Target, the Ig-like C1-type domain of human hereditary hemochromatosis protein: PPLVKVTHHVTSSVTTLRCRALNYYPQNITMKWLKDKQPMDAKEFEPKDVLPNGDGTYQGWITLAVPPGEEQRYTCQVEHPGLDQPLIVIWE

Starting antibody Fv, with heavy (HC) and light (LC) chains each numbered sequentially: VH: QITLKESGPTLVKPTQTLTLTCTFSGFSFSKYFVEISWIRQPPGKALEWLASIYSLYPDVYNPSLKSRLTVTKDTSKNQVVLTMTNMDPVDTATYYCARGGEYGLEYWGQGTLVTVSS VL: DIQMTQSPSSLSTSVGDRVTITCRASQDIGVYLAWYQQKPGKAPKLLIYDADRLHSGVASRFSGSGSGTDFTFTISSLQPEDVATYFCQQEYILTITFGQGTKLEIK

All structures and outcomes here are computed predictions, untested by experiment.

## Design 1

What does HC E35Y/Y54L/E102H with LC Y49T do to affinity? It lowers predicted affinity, so the start remains the incumbent.

In the start, HC Glu35 forms a salt bridge with target Lys5, HC Tyr54 rests on target Leu3, and HC Glu102 and LC Tyr49 hydrogen-bond to target His8 and His9, respectively. The variant cannot be placed reliably, so its contacts and each edit's share of the loss are unknown.

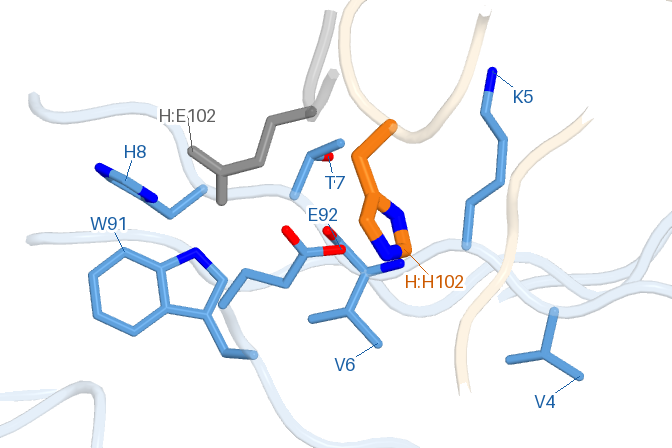
HC E102H near target Thr7 and His8, with the old side chain gray, the new one orange and target residues blue. These views use one predicted model apiece and draw its polar contacts as dashes; the text counts only contacts that most of the models share.

## Design 2

What happens to binding if we go with HC E102Q and LC Y32F/Y92D/L94I? Predicted binding is roughly unchanged, and the incumbent stays.

HC Gln102 hydrogen-bonds to target Trp91 instead of His8. LC Phe32 lies against target Arg18, Arg20 and Trp61, while LC Ile94 trades target Leu3 for Leu22. LC Asp92 keeps its backbone bonds but loses the bond to target Pro52. Gains and losses may cancel.

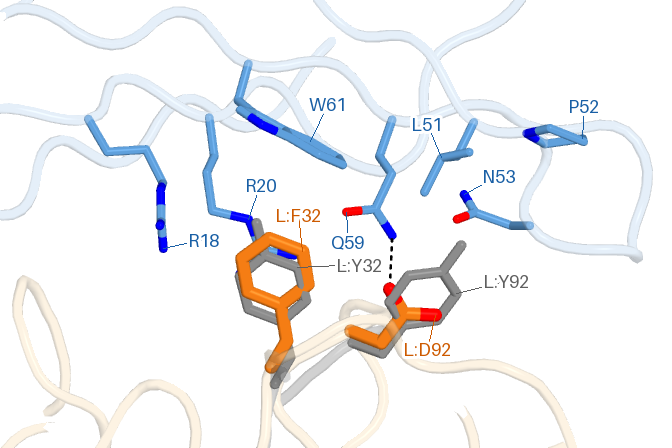
LC Y32F/Y92D near target Arg20, Pro52, Gln59 and Trp61.

## Design 3

Is HC Y103W better, worse or the same as the incumbent? About the same in predicted binding, so it is not kept.

Tryptophan preserves the packing and backbone bond at target His8 and adds contact with Thr7, but loses tyrosine's other hydrogen bond to His8. The larger ring seems to fit without adding much.

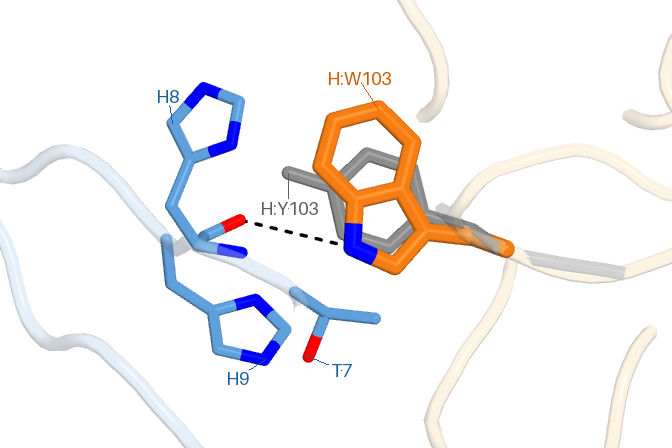
HC Y103W beside target Thr7, His8 and His9.

## Design 4

Is HC Y103N an upgrade? No, it is predicted to be more of a sidegrade, and the tyrosine stays.

Asparagine gives up the bonds to target His8 and only grazes Thr7 and His9. Those lost contacts apparently contribute little in this background.

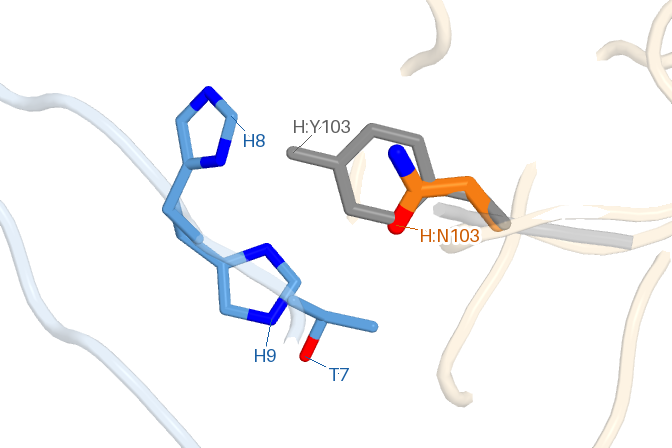
HC Y103N beside target Thr7, His8 and His9.

## Design 5

Is LC Y92F worth synthesizing for tighter binding? Likely yes: predicted binding improves, and this becomes the incumbent.

This CDR-L3 residue keeps its backbone hydrogen bonds to target Arg20 and Gln59. Without the hydroxyl it no longer bonds to the backbone of target Pro52, but the ring now nestles against Leu51 and Pro52 as well as Gln59. That partly nonpolar patch may suit a plain ring better.

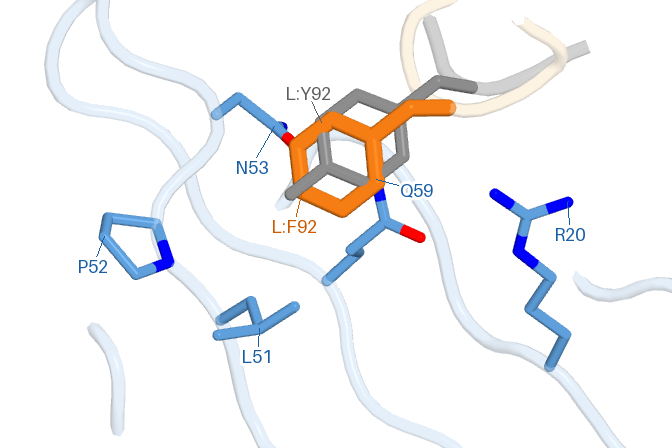
LC Y92F among target Arg20, Leu51, Pro52 and Gln59.

## Design 6

Does HC Y32I cost us anything in binding? No, predicted binding holds, though the edit is not carried forward.

In CDR-H1, tyrosine touches target Leu3, Val4 and Leu87, whereas isoleucine meets target Ile90, Trp91 and Glu92. One partly hydrophobic surface seems to substitute for the other.

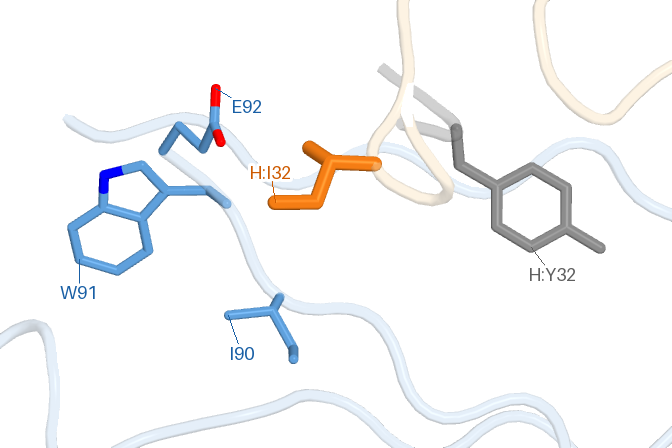
HC Y32I near target Ile90, Trp91 and Glu92, with the old binder laid onto the new pose.

## Design 7

What does LC I93Y do to affinity? Nothing meaningful in the prediction, so the incumbent stands.

Both side chains lean on target Asn53, and tyrosine adds hydrogen bonds to target Asn23 and Asp55. Such bonds may do little more than replace bonds to water.

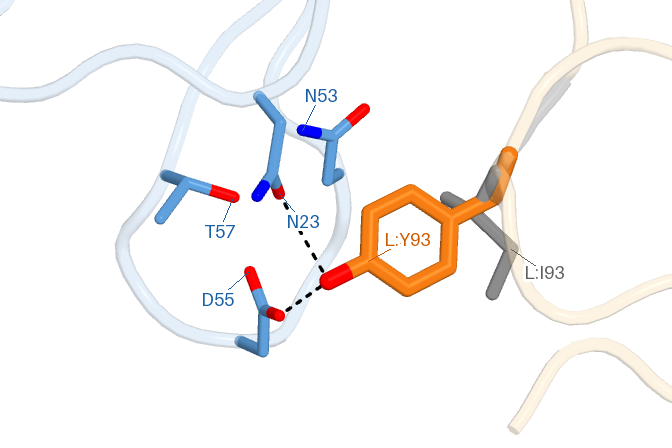
LC I93Y near target Asn23, Asn53 and Asp55.

## Design 8

What happens to binding if we go with LC Y32D? It is predicted to weaken, and the edit is dropped.

The CDR-L1 tyrosine lies across target Arg18, Arg20 and Trp61. Aspartate replaces that packing with a salt bridge to Arg20, while LC Glu91 and Phe92 lose their backbone bonds to the same arginine. Matching the charge apparently cannot make up for these losses.

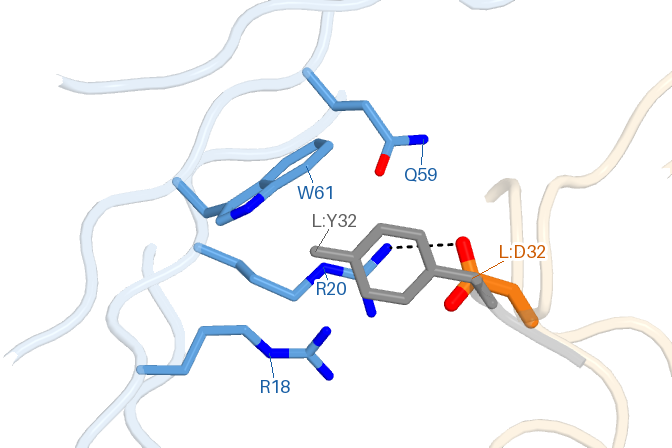
LC Y32D facing target Arg18, Arg20 and Trp61.

## Design 9

Is HC L56N/E102D with LC Y32M/L94I better, worse or the same as the incumbent? Better in predicted binding, and all four edits carry forward.

In CDR-H3, the shorter Asp102 keeps glutamate's contacts with target Thr7 and His8, adds a hydrogen bond to target Trp91, and bonds through its backbone to target Lys5. HC Asn56 brushes target Leu3, where leucine had no steady contact. LC Met32 and Ile94 lose touch with target Arg18 and Leu3, respectively. The aspartate's bonds are suggestive, but no edit is isolated.

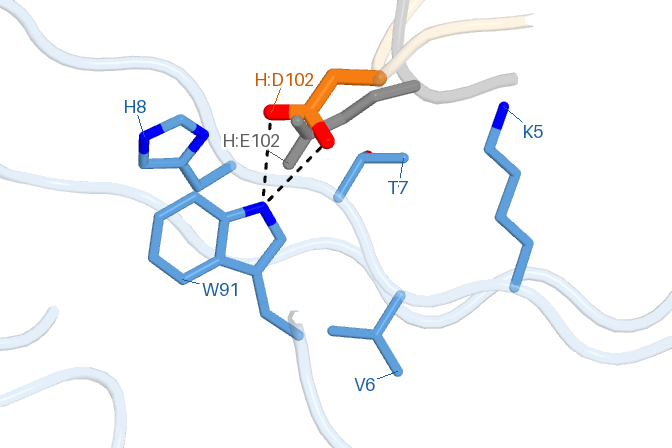
HC E102D among target Lys5, Thr7, His8 and Trp91.

## Design 10

Is HC K31G/Y32P/D102Q with LC M32F an upgrade? No, it is a predicted downgrade, and design 9 remains the incumbent.

HC Gly31 loses lysine's contact with target Glu92, and HC Pro32 loses the backbone bond to it. HC Gln102 exchanges the bonds to target Lys5, His8 and Trp91 for one to the Val6 backbone. LC Phe32 adds contact with target Arg18, but the HC losses may outweigh any benefit.

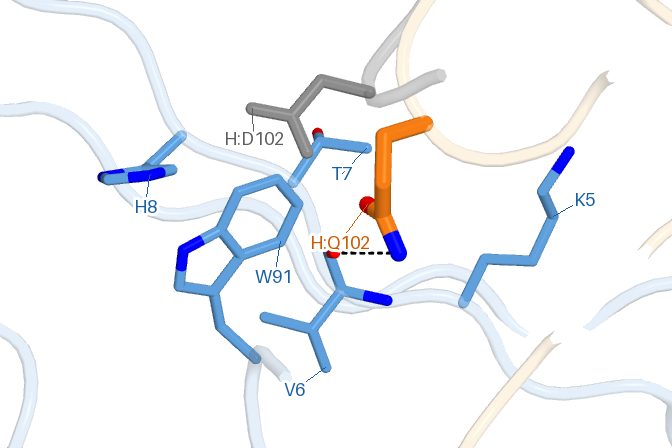
HC D102Q near target Lys5, Val6, His8 and Trp91.

## Design 11

Is HC G101D with LC R53L/E91Y/F92W worth synthesizing for tighter binding? Probably not: predicted binding looks unchanged, so the incumbent stays.

HC Asp101 loses glycine's backbone bond to target Lys5, while LC Trp92 extends its packing to target Trp61. LC Leu53 still touches target His9. LC Tyr91 keeps the bond to target Arg20, plausibly because it comes from the binder's backbone.

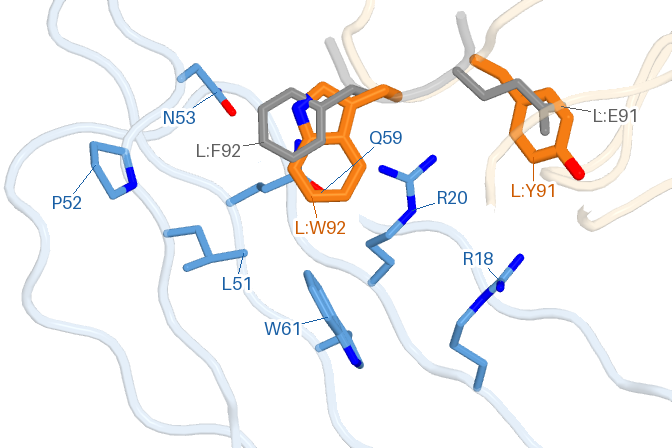
LC E91Y/F92W near target Arg20, Leu51, Gln59 and Trp61.

## Design 12

Does HC Y32I/D102L with LC M32Y/I93R cost us anything? Yes, a great deal of predicted binding, and none of the edits is kept.

Nonpolar HC Leu102 still touches target Thr7 but makes none of aspartate's hydrogen bonds, and HC Ile32 loses the backbone bond to target Glu92. LC Tyr32 and Arg93 gain bonds to target Arg18 and Asn53, respectively. The lost polar network is a plausible cause, though the four edits cannot be separated.

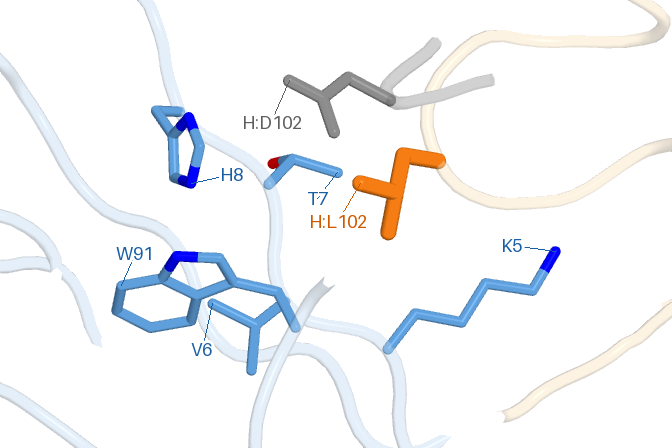
HC D102L among target Lys5, Thr7, His8 and Trp91.

## Design 13

What does LC I93F do to affinity? Predicted affinity holds steady, and the isoleucine stays.

Phenylalanine rests on target Asn53 just as isoleucine does, while HC Tyr57 loses its bonds to target Pro1 and Asn23. As in design 7, a ring here brings no evident advantage.

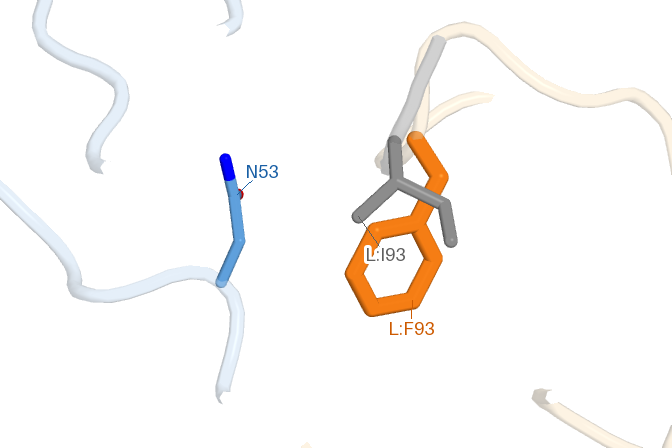
LC I93F beside target Asn53.

## Design 14

What happens to binding if we go with HC Y103D? Modelled binding gets weaker, so the incumbent stands.

Tyrosine bonds to target Thr7 and covers Thr7, His8 and Arg18. Aspartate instead bonds to target His9 and forms a salt bridge with Arg18. Since asparagine is tolerated in an earlier background, losing the ring may not be the whole explanation. Stripping water from a second charge beside HC Asp102 could also be costly.

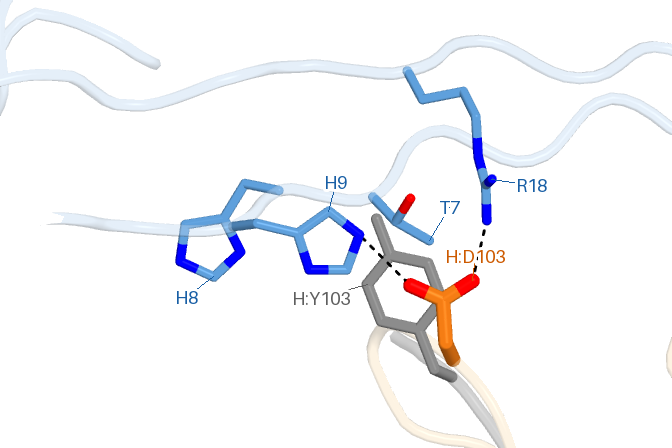
HC Y103D near target Thr7, His8, His9 and Arg18.

## Design 15

Is HC Y103F with LC G30S/F92L/I94V better, worse or the same as the incumbent? Far worse in predicted binding, and it is set aside.

HC Phe103, lacking a hydroxyl, loses the bond to target Thr7. LC Leu92 keeps its packing but loses the backbone bond to target Arg20. LC Ser30 newly skims target Leu51 and Trp61, and LC Val94 still meets target Asn23. Both lost bonds may matter, but no single edit can be blamed.

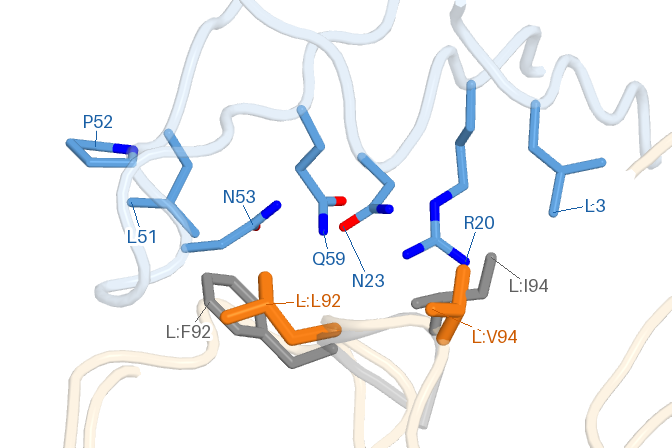
LC F92L/I94V near target Arg20, Asn23, Leu51 and Gln59.

## Design 16

Is LC M32F an upgrade? Yes, it is a predicted upgrade and becomes the incumbent.

Both residues contact target Arg20 and Trp61, but a rigid ring may fit those flat groups better than flexible methionine. Elsewhere, HC Tyr103 regains its bond to the backbone of target His8, and LC Phe92 reaches target Asn53. The same edit appears in design 10, which suggests that the loss there stems from its HC companions.

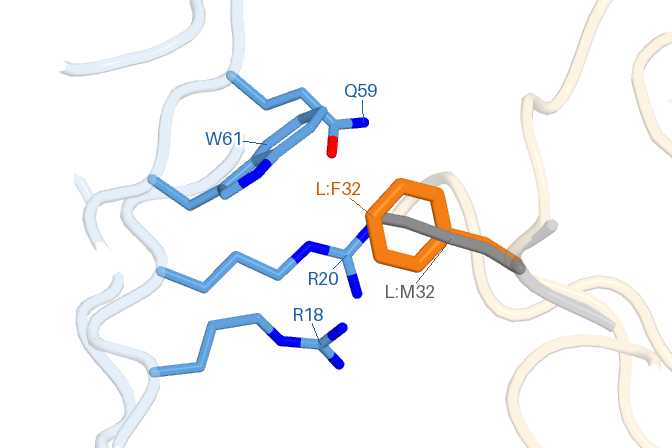
LC M32F facing target Arg20 and Trp61.

## What the target wants

Design 16 is the best overall, with far better predicted binding than the start and a moderately confident modelled interface. It carries HC L56N/E102D and LC Y32F/Y92F/L94I.

Its sequence: VH: QITLKESGPTLVKPTQTLTLTCTFSGFSFSKYFVEISWIRQPPGKALEWLASIYSNYPDVYNPSLKSRLTVTKDTSKNQVVLTMTNMDPVDTATYYCARGGDYGLEYWGQGTLVTVSS VL: DIQMTQSPSSLSTSVGDRVTITCRASQDIGVFLAWYQQKPGKAPKLLIYDADRLHSGVASRFSGSGSGTDFTFTISSLQPEDVATYFCQQEFIITITFGQGTKLEIK

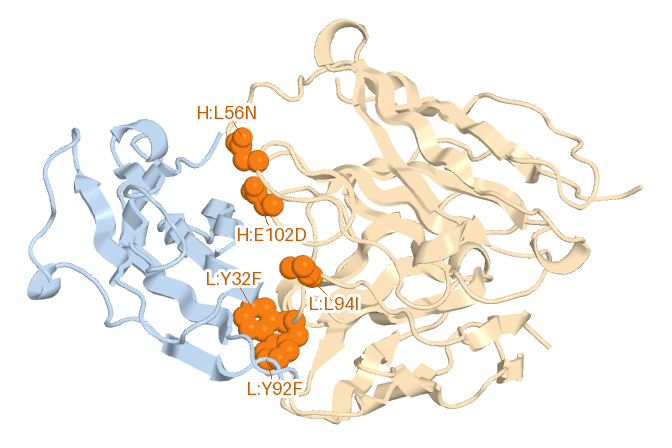
The final complex, with the target pale blue, the binder pale orange and side chains that differ from the start as orange spheres.

The predictions favor phenylalanine at LC 32, against target Arg20 and Trp61, and at LC 92, against target Leu51 and Gln59. Single edits support both choices. They also favor keeping the backbone bonds from LC 91 and 92 to target Arg20.

Along the target strand from Lys5 to His8, the favored arrangement is HC Gly101, Asp102 and Tyr103, although support for the short, polar Asp102 comes only from combined edits. HC Phe33, Tyr54 and Tyr57 supply rings around target Leu3, and LC Asp50 pairs with target Arg18, but none is tested alone. LC 93 accepts either isoleucine or an aromatic ring.

The predictions argue against aspartate at LC 32 or HC 103, even though each gains a salt bridge. More tentatively, they disfavor leucine at HC 102 or LC 92, and glutamine in place of HC Asp102.